The target was a DUF3240 domain-containing protein from a Rhodocyclaceae bacterium.

Target sequence: MSSTRHNACLKLILPSALEEQVIDHLLRHPEGVGPFLAYRADGHGRPGSIASSGEQVRGRAARVVVEIQLDAGRAPALVAGLKAELPNADIAWWLTPLMDSGDFS

Starting nanobody, numbered sequentially along the chain: QVQLQESGGGLVQAGGSLRLSCAASGITSINGALAWYRQTPGKQRERIAIILDDGYTGYVDSVKGRFTISRDDAKNTMYLQMNSLIPEDTAVYYCNLTLALDNKVRDFWGRGTQVTVSS

Predicted structure:
């Protein structure tokens, strides 16, 4: 049995309303995609991304960050597929290399 | 530069069929997402079908079961088979390619092809 070591981390920063759709997309397209997790964050520094009146008053945007270990070569196609399915979605992304990864199995 | 060209549009009677093609040039392979959109006058462009690089397809309800999207990666061409056409399918049909190039995710659009369904 082979173990895939993922060499990159893709972060997606998205409005909470899109969390389910993005998670469903990742589960539907698992090739080259490792474990991922989602957590809440407040977004700063992005004019025009603040949508709710509460967010507009505080100058912060409630976001979900989905953090994905994956093969770096997979990331371009994954991001292109997400954009094609959700072309007007307020999603930001960045990709960083992973020096190493694993679990205790 | 990447260019997309639609073909196969025209006039057809209700109940008939058309096959649209979208040929991509200026690229060695399409490693991305392909979609068909349509637009009627005075309305926003609507995505009606999508096909991803892993073969996943999706359709809006109004065309599900009647339209089939497919791709031929060897020819850099996408197709839309349109069956059981109704007058409400009359629109300009656009092909769309979303692709990662030069470390950026980019959209490319065709110029559109007119489909007219008469009663």
């Amino acid at each position: 049995m082979s173990s895939t070591r993922h060499n990159a981390c893709l972060k997606l920063i998205l409005p909470s309303a899109l969390e389910e759709q993005v998670i469903d997309h990742l589960l539907r397209h698992p090739e080259g995609v490792g474990p991922f997790l989602a957590y809440r964050a407040d977004g700063h520094g992005r004019p025009g991304s603040i949508a709710s009146s509460g967010e507009q008053v505080r100058g912060r945007a409630a976001r979900v960050v989905v953090e994905i270990q994956l093969d770096a070569g997979r990331a371009p196609a994954l991001v292109a597929g997400l954009k094609a399915e959700l072309p007007n979605a307020d999603i930001a992304w960045w990709l960083t290399p992973l020096m190493d990864s694993g679990d205790f199995s | 530069q990447v260019q997309l060209q639609e073909s196969g549009g025209g006039l057809v009677q209700a109940g008939g069929s058309l096959r649209l093609s979208c040929a991509a040039s200026g690229i060695t392979s399409i490693n991305g997402a392909l979609a068909w959109y349509r637009q009627t006058p005075g309305k926003q462009r609507e995505r009606i079908a999508i096909i991803l690089d892993d073969g996943y397809t999706g359709y809006v309800d109004s065309v599900k079961g009647r339209f089939t999207i497919s791709r031929d990666d060897a020819k850099n061409t996408m197709y839309l088979q349109m069956n059981s056409l109704i007058p409400e399918d009359t629109a300009v049909y656009y092909c769309n390619l979303t692709l990662a190039l030069d470390n950026k995710v980019r959209d490319f659009w065709g110029r559109g092809t007119q489909v007219t369904v008469s009663s």

Every structure here was modeled, so each effect on binding is a prediction rather than a measurement.

We began with T28S in the nanobody's CDR1, where Thr28 had no steady hold on the target. Predicted binding was essentially unchanged. Serine made no contact either, and the starting design remained the template, our best so far.

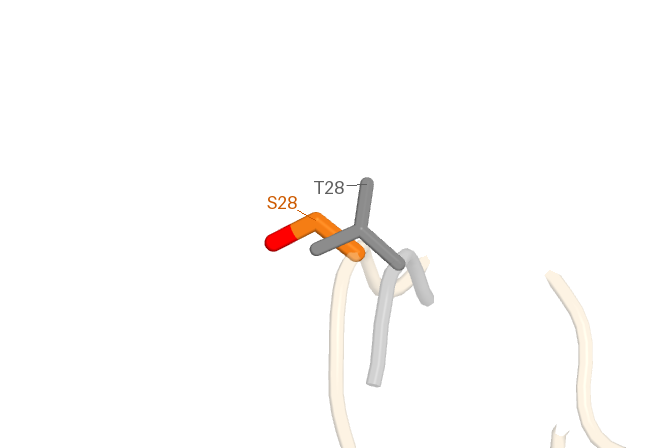
T28S has no target residue close enough to draw; close-ups show old side chains in gray, new ones in orange and target residues in blue. Here and below, any dashes link polar atoms that lie close in one sampled model; the text goes by what most predictions agree on, which may be fewer bonds.

Round two combined I50N in CDR2 with A100V and V105F in CDR3. Ile50 had rested on the target's Ala84 and Glu85, Ala100 on Pro76, and Val105 on Val79, Lys83 and Trp93. The variant was predicted to bind worse and was dropped. It could not be placed reliably, perhaps because of polar asparagine or bulky phenylalanine.

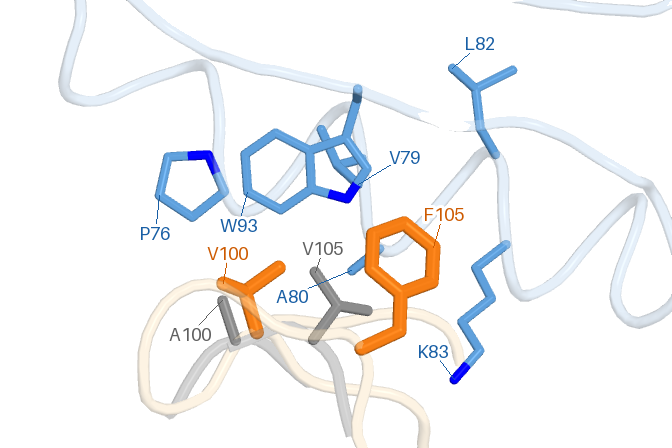
V105F and A100V, laid onto the template's pose, are shown near target Pro76, Val79, Lys83 and Trp93.

Next came L52F in CDR2, with T98V and L99K in CDR3. Leu52 had touched target His29, Thr98 lay against Ala80, Lys83 and Ala84, and Leu99 grazed Ala80. This was a predicted gain and became the template. Phe52 spread across His25, His29, Gly81 and Glu85, while Val98 and Lys99 kept their predecessors' contacts. The broad ring and more hydrophobic valine may have outweighed losing the binder's Asp107 salt bridge to Lys83 and Ile50's contact with Glu85, though neither replacement was tested alone.

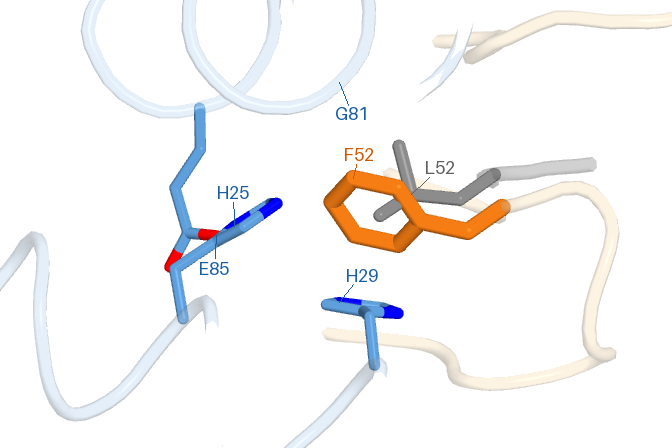
L52F is shown with target His25, His29, Gly81 and Glu85.

Round four tried V98E, at the valine covering the target's Ala80, Lys83 and Ala84. The result was expected to be a much weaker binder. No dependable pose emerged, probably because a charge was costly against those alanines, even with a lysine nearby.

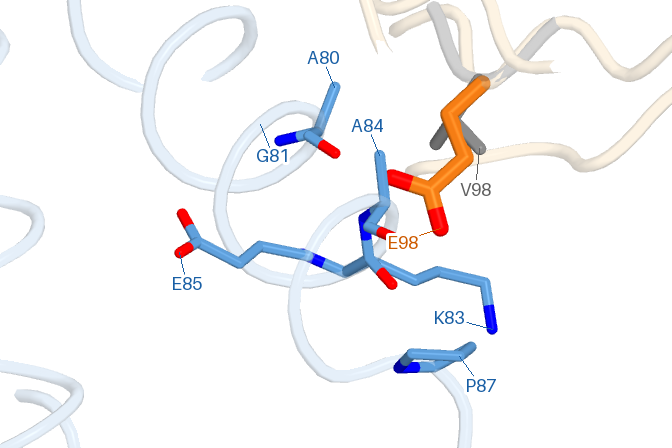
V98E is laid onto the template's pose near target Ala80, Lys83 and Ala84.

A100V then returned alone, at the alanine touching target Pro76. It was expected to enhance affinity, and we carried it forward. Val100 reached both Pro76 and Val79, although the binder's Val105 let go of Val79. The extra methyl groups likely filled this hydrophobic patch better, suggesting that round two's trouble lay with its other replacements.

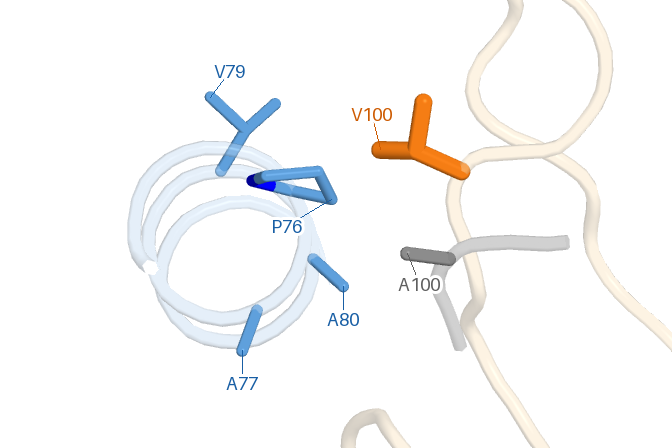
A100V is shown with target Pro76, Ala77, Val79 and Ala80.

With V98S, we revisited the valine over target Ala80, Lys83 and Ala84. The predicted loss was large, and the binder's placement became uncertain. Since threonine had been tolerated, the likely problem was too little branched, nonpolar bulk rather than the hydroxyl alone.

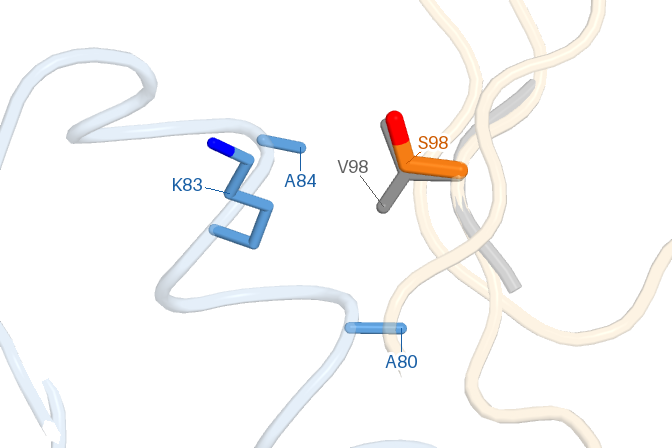
V98S is laid onto the template's pose beside target Ala80, Lys83 and Ala84.

Round seven made N31D, G58S and K104R, one in each CDR, all at residues without lasting target contact. Expected affinity stayed about level. The new side chains also stayed clear of the target, and the template stood.

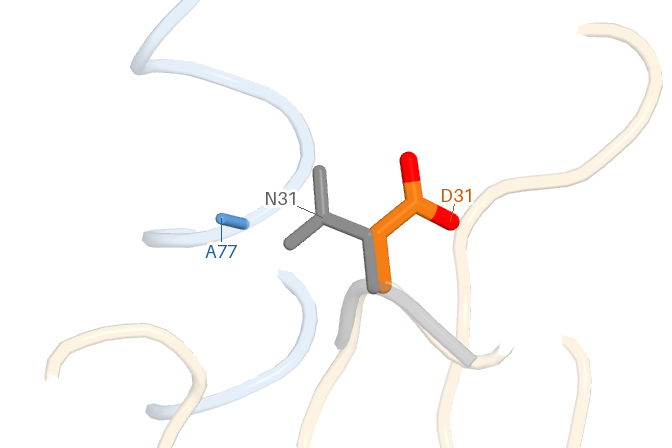
N31D is shown near target Ala77.

Round eight put in F52L, V100L and V105L. Phe52 had covered the target's His25, His29, Gly81 and Glu85, Val100 touched Pro76 and Val79, and Val105 touched Lys83. This design was predicted to bind far worse. Leu52 kept only His29 and Gly81, Leu100 traded Val79 for Trp93, and Leu105 added Val79 and Ala80. Losing the ring was a plausible cause, but the CDR3 changes could have contributed.

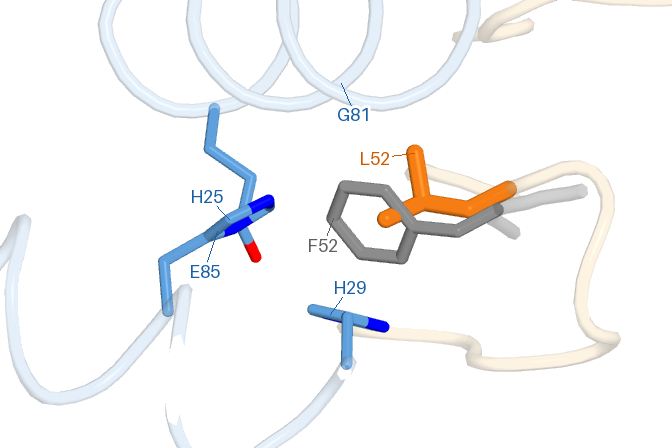
F52L is shown with target His25, His29, Gly81 and Glu85.

D54S altered a CDR2 aspartate that leaned on target His29 and hydrogen-bonded to it. The replacement was expected to reduce affinity sharply. Serine preserved both interactions, so the contacts did not explain this. Possibly the negative charge mattered, with the target's Arg28 and Arg74 nearby.

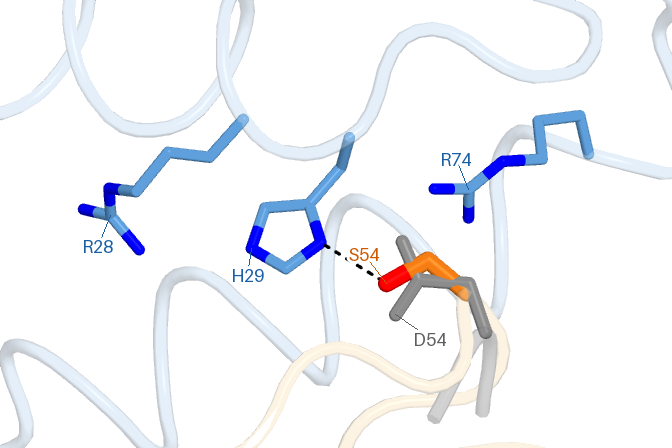
D54S is shown with target Arg28, His29 and Arg74.

Round ten joined F52L to N103Y and V105A in CDR3. Phe52 had spanned the target's histidines, Gly81 and Glu85, Asn103 brushed Trp93, and Val105 rested on Lys83. A much weaker binder was predicted. Leu52 again missed His25 and Glu85, Tyr103 only skimmed Trp93, and Ala105 made a backbone hydrogen bond to Lys83. The repetition pointed toward position 52 without isolating it.

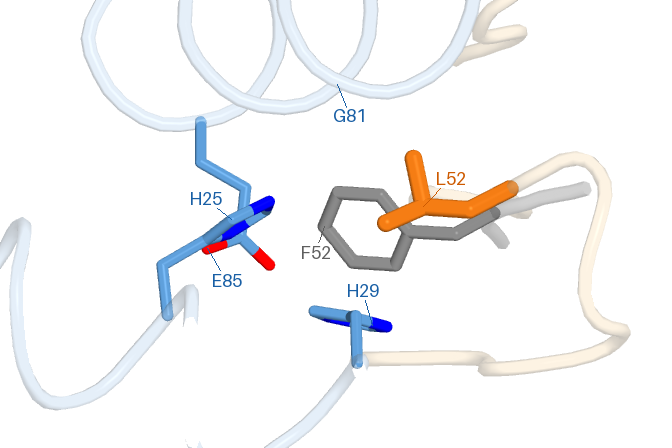
F52L is shown among target His25, His29, Gly81 and Glu85.

L101I changed a CDR3 leucine with no regular target partner. It brought neither a predicted gain nor a loss. Isoleucine found no partner either, so its different branching probably mattered little, and we kept the template.

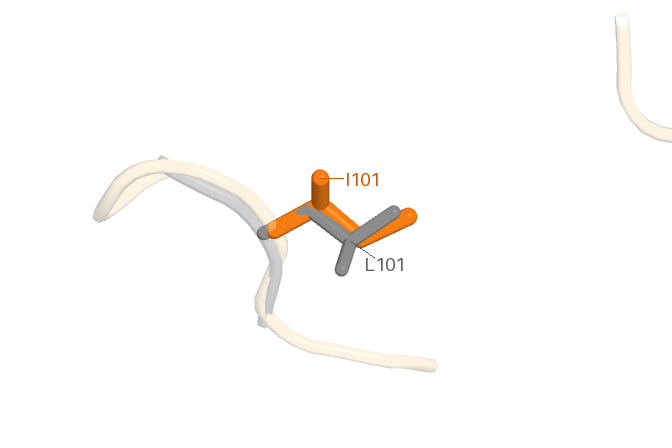
L101I is shown, with no target residue near enough to draw.

Round twelve brought A33Q in CDR1, Y56S in CDR2 and V105W. Ala33 had lightly touched target Ala80, Gly81 and Ala84, Tyr56 lay on Arg28 and His29, and Val105 on Lys83. The variant was predicted to bind about equally well and was not adopted. Its pose, however, was different. Gln33 hydrogen-bonded to the backbone of Gly73 and Ala77, Ser56 bonded to Arg74, and Trp105 covered Ala75, Pro76, Val79, Trp93 and Leu95. These interactions apparently just compensated for those given up.

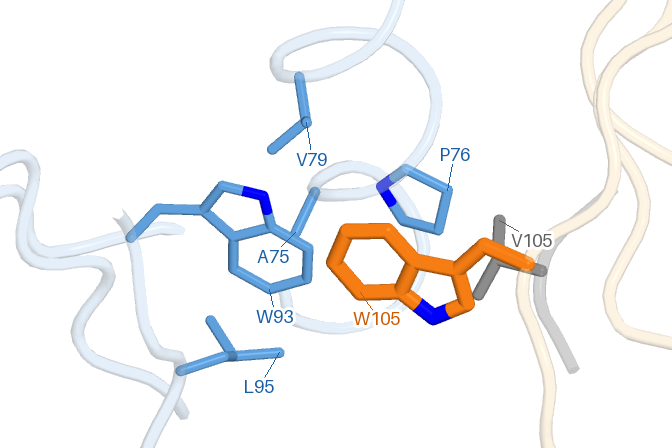
V105W is shown with target Ala75, Pro76, Val79, Trp93 and Leu95, the old binder laid onto the new pose.

We then tried A33N, F52Q and Y56Q. Ala33 sat at the edge of the target's Ala80, Gly81 and Ala84, while the two rings flanked His29. Together they were expected to reduce affinity greatly. No convincing complex formed, perhaps because flexible amides could not supply the rings' flat packing surfaces.

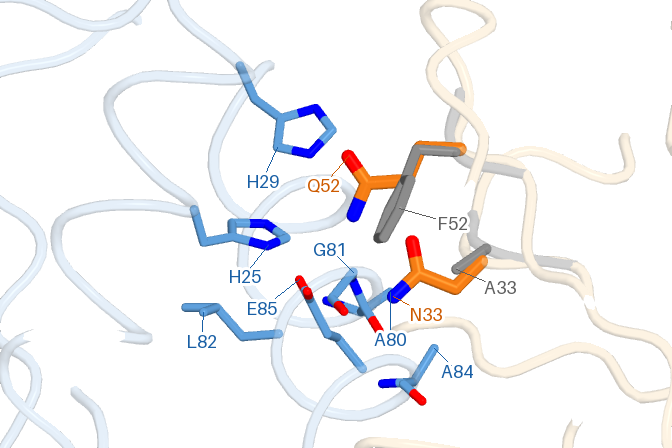
F52Q and A33N are laid onto the template's pose near target His25, His29, Ala80, Gly81 and Glu85.

Round fourteen made I50P, at the isoleucine touching target Ala84. This was a predicted loss. Pro50 fell out of contact, the binder's Phe52 lost His25, and its framework Arg47 exchanged packing and a backbone hydrogen bond with Glu85 for a salt bridge. Proline may have distorted the strand supporting CDR2.

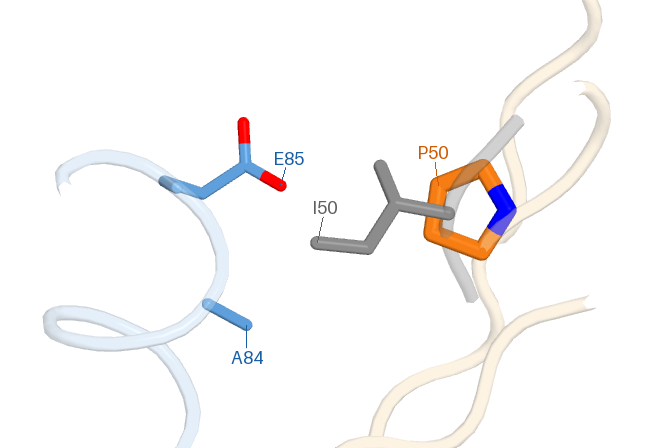
I50P is shown with target Ala84 and Glu85.

V98F placed a ring where valine met the target's Ala80, Lys83 and Ala84. It was predicted to bind much worse, with no trustworthy pose. Hydrophobicity alone seemed insufficient, as the site was probably too tight for phenylalanine.

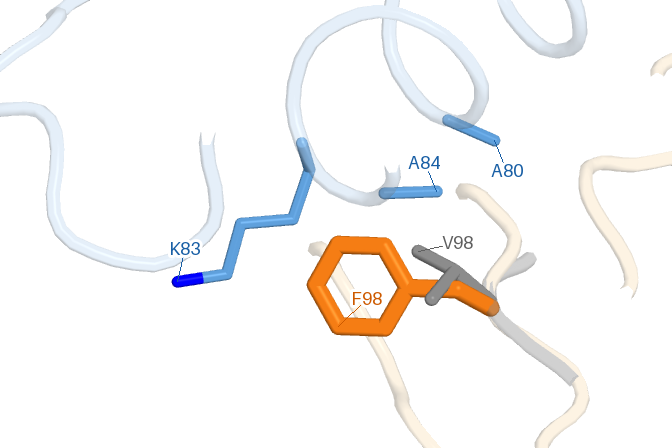
V98F is laid onto the template's pose beside target Ala80, Lys83 and Ala84.

Round sixteen combined I30R and N31D in CDR1 with R106G in CDR3, where none of the old residues steadily touched the target. The variant was expected to be a stronger binder and became the template. Asp31 now grazed target Pro76, Ala77 and Ala80, and the binder's Val100 reached Trp93, while Arg30 and Gly106 stayed out of contact. These small shifts did not clearly explain the gain, though loop shape or charge might have.

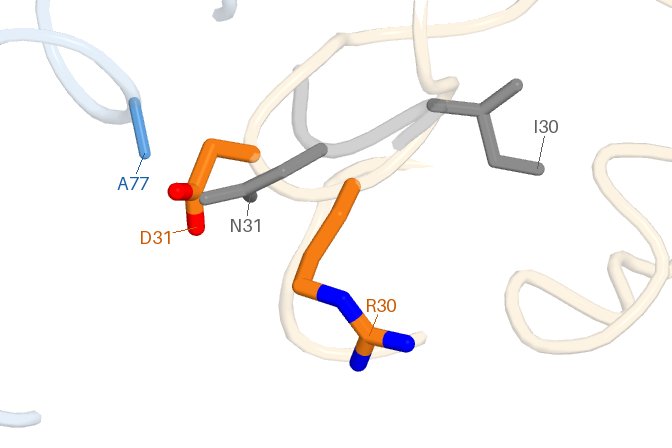
N31D and I30R are shown near target Ala77.

F52M, Y56L and K99S came next. Phe52 had covered target His25, His29, Gly81 and Glu85, Tyr56 met Arg28 and His29, and Lys99 brushed Ala80. A steep predicted loss followed. Met52 lost both histidines, Leu56 lost Arg28, and Ser99 still only skimmed Ala80. Aliphatic chains probably substituted poorly for the rings, although the replacements could not be separated.

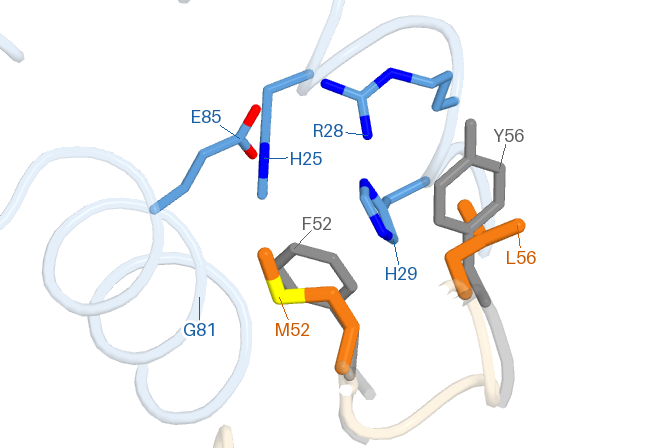
F52M and Y56L are shown with target His25, Arg28, His29, Gly81 and Glu85.

The best design overall came from round sixteen and carried I30R, N31D, L52F, T98V, L99K, A100V and R106G. It was predicted to bind far better than the start, with a confidently modeled interface.

Final sequence: QVQLQESGGGLVQAGGSLRLSCAASGITSRDGALAWYRQTPGKQRERIAIIFDDGYTGYVDSVKGRFTISRDDAKNTMYLQMNSLIPEDTAVYYCNLVKVLDNKVGDFWGRGTQVTVSS

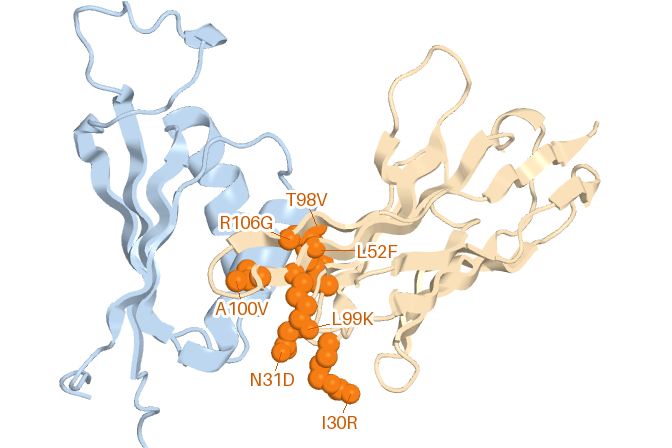
The final complex shows the target in pale blue, the binder in pale orange and the side chains changed from the start as orange spheres.

So what did this target want? On its largely helical surface, the predictions favored compact, branched side chains in the binder's CDR3: Val98 over Ala80, Lys83 and Ala84, and Val100 over Pro76, Val79 and Trp93, with Val105 alongside on Lys83. In CDR2 they favored aromatic Phe52 across His25, His29, Gly81 and Glu85, acidic Asp54 at His29, and hydrophobic Ile50 on Ala84. The binder's Tyr56 on Arg28 and His29, Asp53 salt-bridged to Arg74, and Arg47 bonded to the backbone of Ala84 and Glu85 completed the interface, though none was varied alone.

The predictions argued against charged, smaller or bulky residues at binder position 98, serine at 54 and proline at 50. Every variant that gave up the ring at 52 also had much lower predicted affinity, although each carried other replacements too.